# Interface chemistry of an antibody designed against a copper chaperone

The target is a copper chaperone from Leptospira stimsonii, possibly a single domain of it. The site spans two helices, adjoining loops and a strand.

Target sequence: MLEFQVENLSCGSCANVISRAIKTIDPNVQVSVDVASQIVRVESGRSGKELANLIEECGYPVSKSAVV

Starting antibody Fv: VH: EVQLVESGGALVQPGRSLRLSCAASGFTYGPYLLHWVRQAPGKGLEWVSGIDSISGNKGYADSVKGRFTISRDNAKNSLYLQVNSLRAEDTALYYCVKQPFFGGSSSDYDEQHNYWGQGTLVTVSS VL: DIVMTQFPLSLPVTPGEPASISCRSSQSLGGKPLFIVVDWYLQKPGQSPQLLIYLDSRRASGVPDRFSGSGSGTDFTLKISRVEAEDVGVYYCMQENRPTTFGQGTRLEIK

Here is the predicted structure of the unmutated complex.
């Protein structure tokens, strides 16, 4: 599971947006967010760079990523 | 079937507070999002606030940040919106909305409806 | 916030004829296209809104196949192939990115 430190998370529906984007390359992705900590969590076999690019395309700049 | 019933709307003076409630019944499978969406008389829809059933993430529109607080009570299947420092522009019909959470597997997308209550009217007038 | 602009705002239609409603998003990010996906709602007179289309193009359960949606980039379209009397109401596009925003609505009326 990958965690991404981001900006601009505003509510839980952000997980829906990010999930829709990543499902173009991984239809089984699972996404959750923590708005208070500004973290996106992604369960996917795709690379962190690939996922970070998609998250940024949704409007959420990524400052850090980590495997957890 | 899912039913959402809002209450707590009233006619109040500017600067006052109200607590809006939404009683939910008839659960569906999977995680969900709960929202407040408002509609000023003769106007379009405006999202106000949301909370999710997974992590309890809360979000607010800029127009209400610092004045409105969303919460839920799982034991009562209820959603609340505390609306403080009310202004004339907060006059609206306030809908409670249940939306499917699409952050899970692709099967979570396909068969669930959004559910809306009938709304509760808040009128802010001096 | 991402602004969703609908046109037309008023759409009188003869029964049996097609109708098309457009929605445009305001934002791109850093020289790359911003990923926006749109849902469409119908608010019939005196009723709460109901979901018609999600993920740009997927019909919600119970929605007739005369409704279709499409979108790319910043431009999104709802089409009704043959308008019926029950289709009267206000149509809203919606996106869920930072934060959720709706278009201003398109009132469809029968002429």
């Amino acid at each position: 599971m990958l965690e991404f430190q981001v900006e601009n998370l505003s509510c839980g529906s952000c997980a829906n947006v990010i999930s829709r984007a990543i499902k173009t390359i991984d239809p089984n992705v699972q996404v959750s967010v923590d708005v208070a900590s500004q973290i996106v969590r992604v369960e996917s076999g795709r690379s962190g760079k690939e996922l970070a690019n998609l998250i940024e395309e949704c409007g959420y700049p990524v400052s850090k990523s980590a495997v957890v | 079937e899912v039913q959402l019933v809002e209450s707590g709307g009233a006619l109040v003076q500017p600067g006052r507070s109200l607590r809006l409630s939404c009683a939910a019944s008839g659960f569906t499978y999977g995680p969900y999002l709960l929202h407040w969406v408002r509609q000023a008389p003769g106007k379009g829809l405006e999202w106000v606030s949301g909370i999710d059933s997974i992590s309890g993430n809360k979000g607010y529109a800029d127009s209400v940040k610092g004045r409105f607080t969303i919460s839920r009570d799982n034991a009562k299947n209820s959603l609340y919106l505390q609306v403080n420092s009310l202004r004339a522009e907060d006059t609206a019909l306030y809908y409670c909305v249940k939306q499917p959470f699409f952050g899970g597997s692709s099967s979570d997308y396909d068969e669930q409806h959004n559910y809306w209550g009938q709304g509760t009217l808040v009128t802010v007038s001096s | 916030d991402i602004v969703m602009t609908q046109f037309p705002l008023s759409l009188p239609v003869t029964p049996g004829e097609p109708a098309s409603i457009s929605c445009r998003s305001s934002q791109s990010l850093g020289g790359k296209p911003l990923f926006i996906v749109v849902d469409w709602y119908l608010q019939k007179p005196g009723q709460s809104p109901q979901l018609l289309i999600y993920l740009d193009s997927r019909r919600a359960s119970g929605v007739p196949d005369r409704f279709s949606g499409s979108g790319s980039g910043t431009d999104f379209t709802l089409k009704i192939s043959r308008v019926e009397a029950e289709d009267v109401g206000v149509y809203y596009c919606m996106q869920e990115n930072r934060p959720t925003t709706f278009g201003q609505g398109t009132r469809l009326e029968i002429k």

Numbering is sequential along each chain. All structures and effects on binding described here are computed, not measured. Each variant is built on and compared with the template, the best design so far.

Initially, the heavy-chain loops cover the target's first helix and the strand beside it. The light-chain loops surround target R20 and reach E57 through Y60.

## The first helix and its flanks

Heavy-chain L33M/F102Y is predicted to be harmless but no improvement, and is not kept. In the template, L33 in CDR-H1 rests against target G12 and S13, and F102 in CDR-H3 against target N16. The variant cannot be placed reliably, so its contacts are unknown.

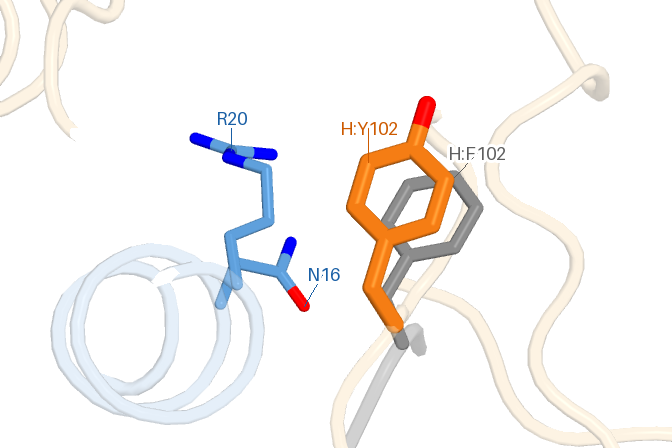
Heavy-chain F102Y beside target N16 and R20, with the old side chain gray, the new one orange and target residues blue. In every panel, a dashed line is a polar contact in that particular model; the text follows the consensus of the predictions, so the two can differ.

Heavy-chain S105Q with light-chain D39Q is predicted to impair binding. S105 in CDR-H3 only grazes the target, whereas D39 in CDR-L1 forms a salt bridge with target R20. No dependable pose emerges, but losing that negative charge is a plausible cause.

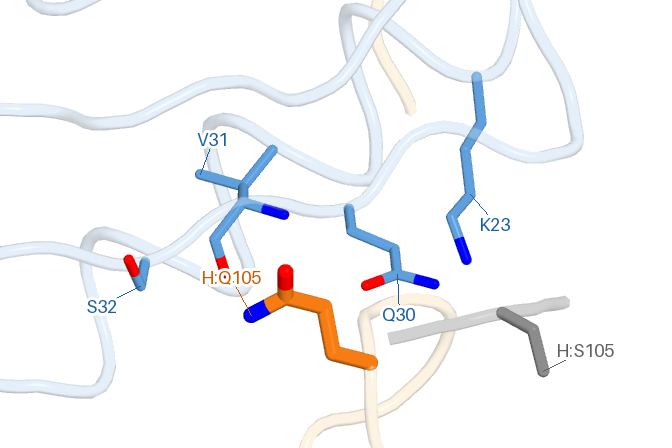
Heavy-chain S105Q, overlaid on the template's pose, near target K23 and Q30 through S32.

Light-chain L34F/N97D is computed to be neutral and is not adopted. In CDR-L1, F34 lies closer against target C58 and G59 than leucine does. In CDR-L3, D97 still meets target V17 but loses asparagine's hydrogen bonds to target C58 and Y60. The pose shifts and adds contacts elsewhere, so gains and losses may cancel.

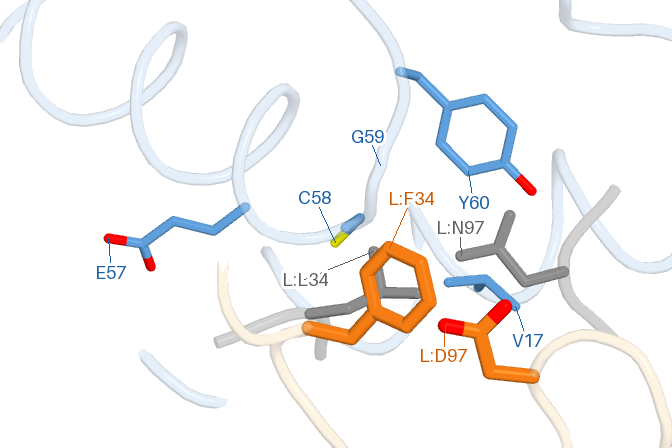
Light-chain L34F/N97D with target V17 and E57 through Y60.

Pairing heavy-chain L33F with light-chain E96R is predicted to be harmful. E96 in CDR-L3 hydrogen-bonds to target S13 and N16 and pairs with R20. The new pose is uncertain, but arginine could repel target R20, and phenylalanine could crowd target G12 and S13.

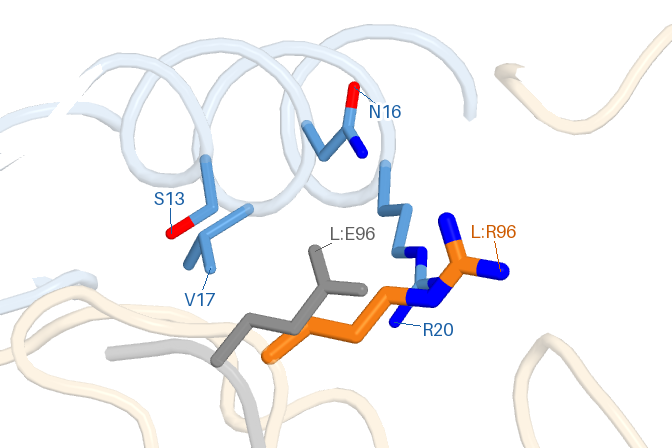
Light-chain E96R, overlaid on the template's pose, near target S13, N16, V17 and R20.

## CDR-L1 and the two helices

Light-chain G31R/L34K is predicted to improve binding and becomes the template. K34 replaces a glancing leucine contact with a salt bridge to target E57, and R31 brushes target E56, where glycine has no steady contact. Positive charge probably suits this acidic patch, although light-chain F35 loses its backbone hydrogen bond to target E57.

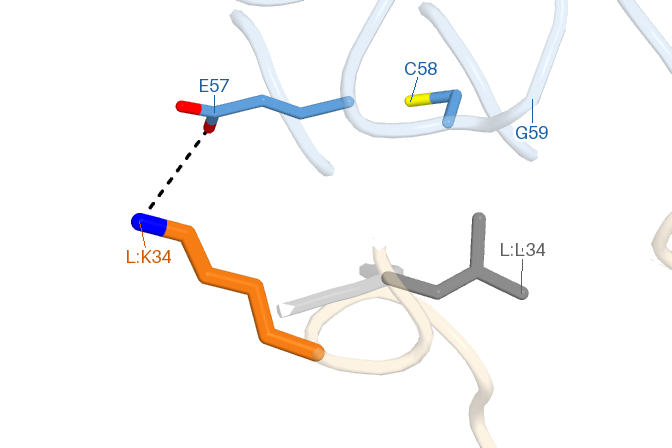
Light-chain L34K beside target E57, C58 and G59.

Heavy-chain F101G with light-chain L55P is predicted to be severely damaging. F101 in CDR-H3 covers target A15, and L55 in CDR-L2 lies along target R20. The variant has no reliable placement. Both changes reduce nonpolar surface and alter backbone flexibility, which may unsettle the loops.

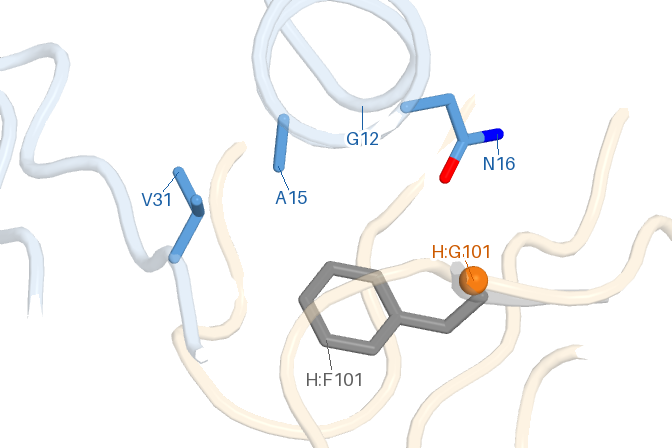
Heavy-chain F101G with target G12, A15, N16 and V31.

The combination of heavy-chain G104E and light-chain F35I is computed to be strongly unfavorable. The G104 backbone in CDR-H3 hydrogen-bonds to target K23, while F35 sits between the helices against target A21, L54, E57 and C58. Isoleucine may fill that space poorly, or glutamate may strain the loop; the model is too uncertain to say.

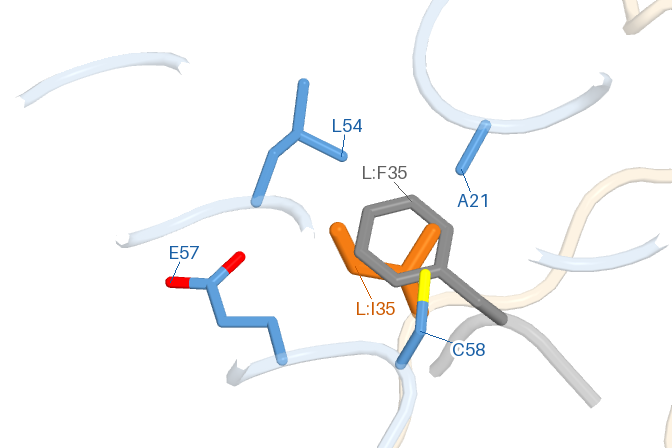
Light-chain F35I among target A21, L54, E57 and C58.

## CDR-H2 and the start of the first helix

Heavy-chain N57D/F102Y is predicted to be highly advantageous, and both changes are carried forward. In CDR-H2, D57 gives up asparagine's hydrogen bonds to the backbone of target V33 and V35. Y102 retains contacts with target N16 and S19, and adds both packing and a hydrogen bond with R20.

The pose shifts, sacrificing some backbone hydrogen bonds but bringing heavy-chain D52 against target C11, with hydrogen bonds to the backbone of G12 and S13. Aspartate often suits the exposed amide groups at the start of a helix. Neither change can take sole credit, particularly as F102Y gives no gain alongside L33M.

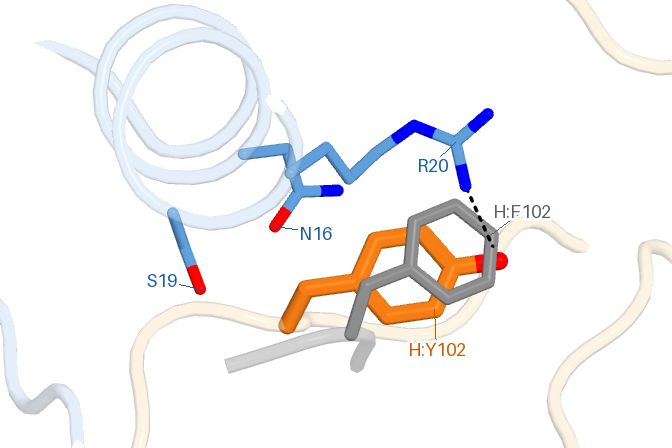
Heavy-chain F102Y with target N16, S19 and R20.

Heavy-chain D52Q/P100G/G103L with light-chain V37W is predicted to impair binding greatly. Besides altering D52, it changes two CDR-H3 residues whose backbones bond to the target, P100 to N16 and G103 to V33. In CDR-L1, tryptophan may be too large for valine's place against target R20 and A21. Without a trustworthy pose, the causes cannot be separated.

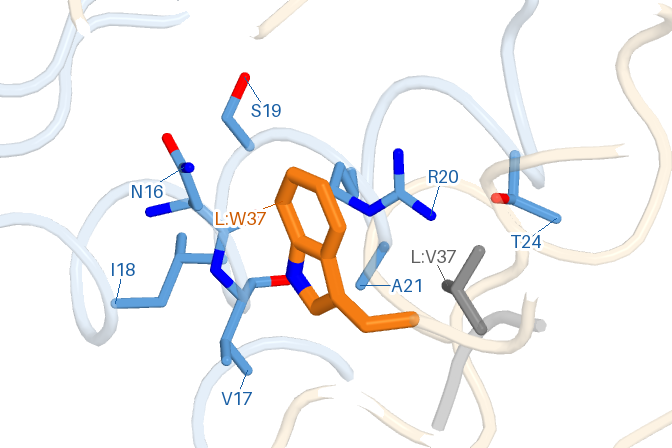
Light-chain V37W, overlaid on the template's pose, along target N16 through A21 and T24.

## The light-chain loops and the central helix

For light-chain N97S/R98F, the computed effect is very unfavorable. In the template, N97 touches target V17 and bonds to the backbone of target C58, while R98 lies against target C11 and S13. The new contacts are unresolved, but serine may be too short and phenylalanine ill-suited to this partly polar edge.

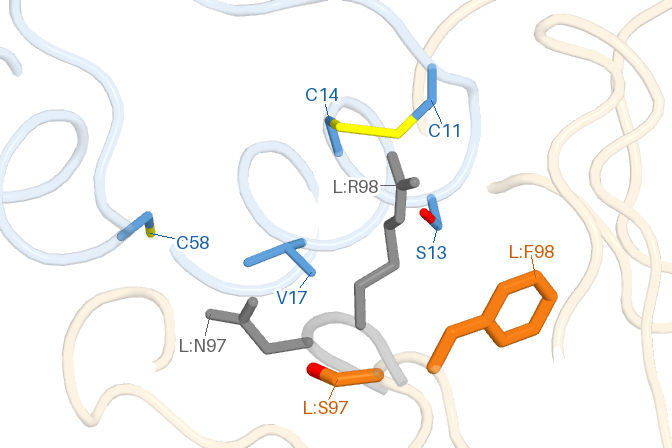
Light-chain N97S/R98F with target C11, S13, C14, V17 and C58.

Light-chain D39T/L55I is predicted to be very harmful. Both original residues hold target R20, one by charge and the other by nonpolar contact. Although no clear pose results, threonine cannot supply the salt bridge, and isoleucine's different branching may spoil the fit.

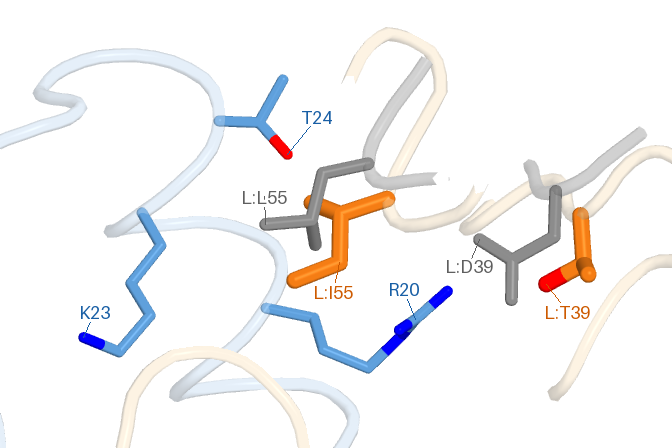
Light-chain D39T/L55I, overlaid on the template's pose, near target R20, K23 and T24.

Heavy-chain D52P/F101M is predicted to impair binding sharply. Proline cannot reproduce aspartate's hydrogen bonds to target G12 and S13, and methionine replaces the flat ring covering target G12 and A15. Either could matter, as the variant's placement is undetermined.

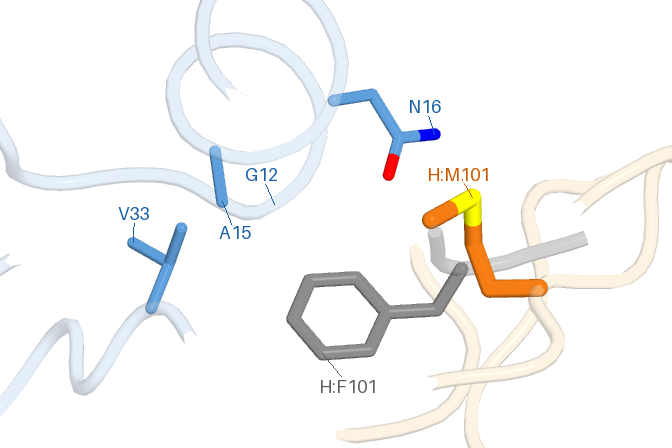
Heavy-chain F101M, overlaid on the template's pose, near target G12, A15, N16 and V33.

Light-chain K34I/D39N/R58K/E96N is predicted to be highly damaging. In this template K34 only skims target E57, and R58 in CDR-L2 reaches target K23 and P27. The pose is unreliable, but neutralizing both salt-bridge partners of target R20 seems the likeliest explanation.

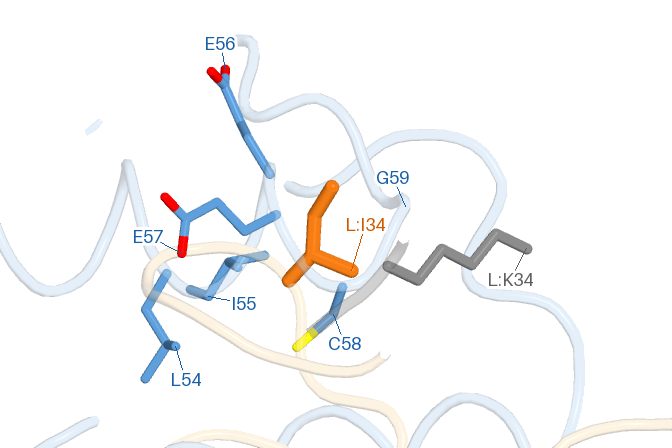
Light-chain K34I, overlaid on the template's pose, beside target L54 through G59.

## CDR-H3 and the strand edge

Heavy-chain D52L/G103K is computed to be strongly unfavorable. L52 loses the hydrogen bonds to target G12 and S13. K103 loses glycine's backbone pairing with target V33 and merely grazes V31 and S32. The pose moves, and heavy-chain I54 and S55 lose contacts too, suggesting that these hydrogen bonds help position the loops.

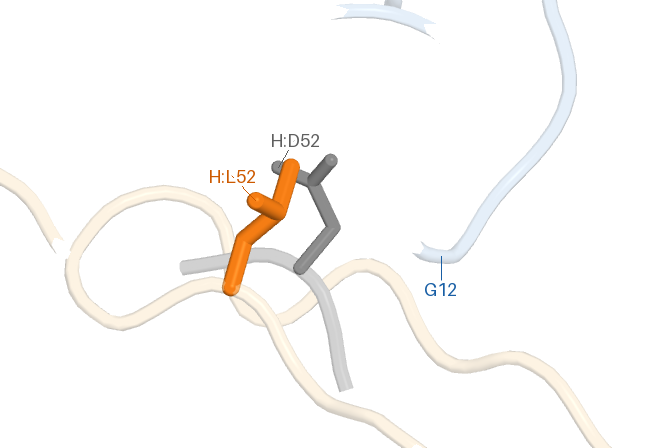
Heavy-chain D52L near target G12, with the template overlaid on the variant's pose.

Heavy-chain F101Y/Y102M/S105P with light-chain P33V is predicted to be helpful, and all four changes enter the template. Y101 preserves the ring contact with target G12 and A15. M102 still lies against target N16 and R20, without tyrosine's hydrogen bond to R20. P105 settles against target S32, which serine only brushes, and light-chain V33 in CDR-L1 gains a contact with target C58. The added packing may explain the gain, though no change is isolated.

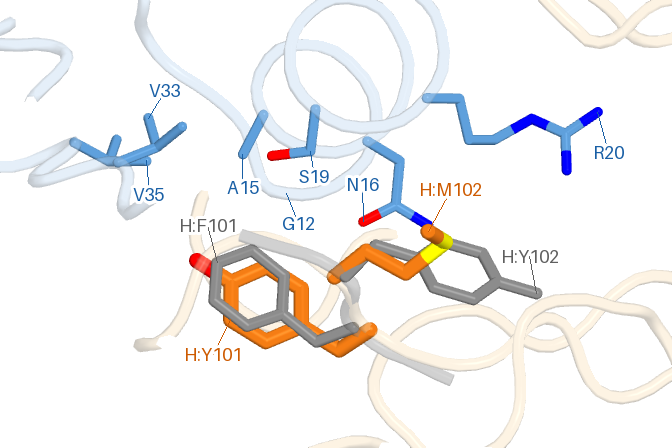
Heavy-chain F101Y/Y102M with target G12, A15, N16, S19 and R20.

Heavy-chain G103H with light-chain V33R is predicted to be harmful. H103 touches target A15, N16 and V33 but lacks glycine's backbone hydrogen bond to the strand. Light-chain R33 leaves target C58 and scarcely reaches E57. Contacts also rearrange elsewhere, and those gained apparently do not offset those lost.

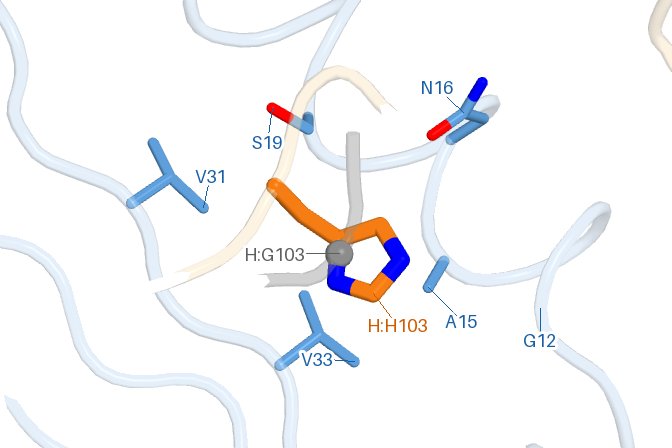
Heavy-chain G103H with target A15, N16, S19, V31 and V33.

## The whole interface

The best design carries heavy-chain N57D/F101Y/F102M/S105P and light-chain G31R/P33V/L34K. Together these changes are predicted to improve binding greatly over the start, and the interface is modelled with confidence.

Final antibody Fv: VH: EVQLVESGGALVQPGRSLRLSCAASGFTYGPYLLHWVRQAPGKGLEWVSGIDSISGDKGYADSVKGRFTISRDNAKNSLYLQVNSLRAEDTALYYCVKQPYMGGPSSDYDEQHNYWGQGTLVTVSS VL: DIVMTQFPLSLPVTPGEPASISCRSSQSLGRKVKFIVVDWYLQKPGQSPQLLIYLDSRRASGVPDRFSGSGSGTDFTLKISRVEAEDVGVYYCMQENRPTTFGQGTRLEIK

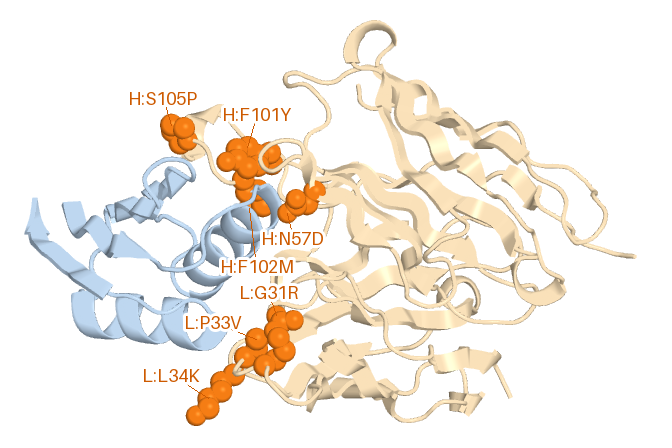
The final complex, with the target pale blue, the binder pale orange and side chains that differ from the start as orange spheres.

The predictions favor enclosing target R20 with acids at light-chain 39 and 96 and modest aliphatic side chains at light-chain 37 and 55. Along the first helix, they favor heavy-chain D52 for hydrogen bonding, an aromatic ring at heavy-chain 101, and methionine or tyrosine at heavy-chain 102. Heavy-chain G103 pairs with the strand backbone, with P105 fitting nearby.

Toward the second helix, the preferred light-chain arrangement has nonpolar V33, basic residues at 31 and 34, aromatic F35 and the amide of N97, with R98 reaching back to target C11 and S13.

Because changes come in groups, these single-position preferences remain inferences. The predictions argue against neutralizing or reversing the charges around target R20, replacing heavy-chain D52, enlarging heavy-chain G103, and removing the rings at heavy-chain 101 or light-chain 35.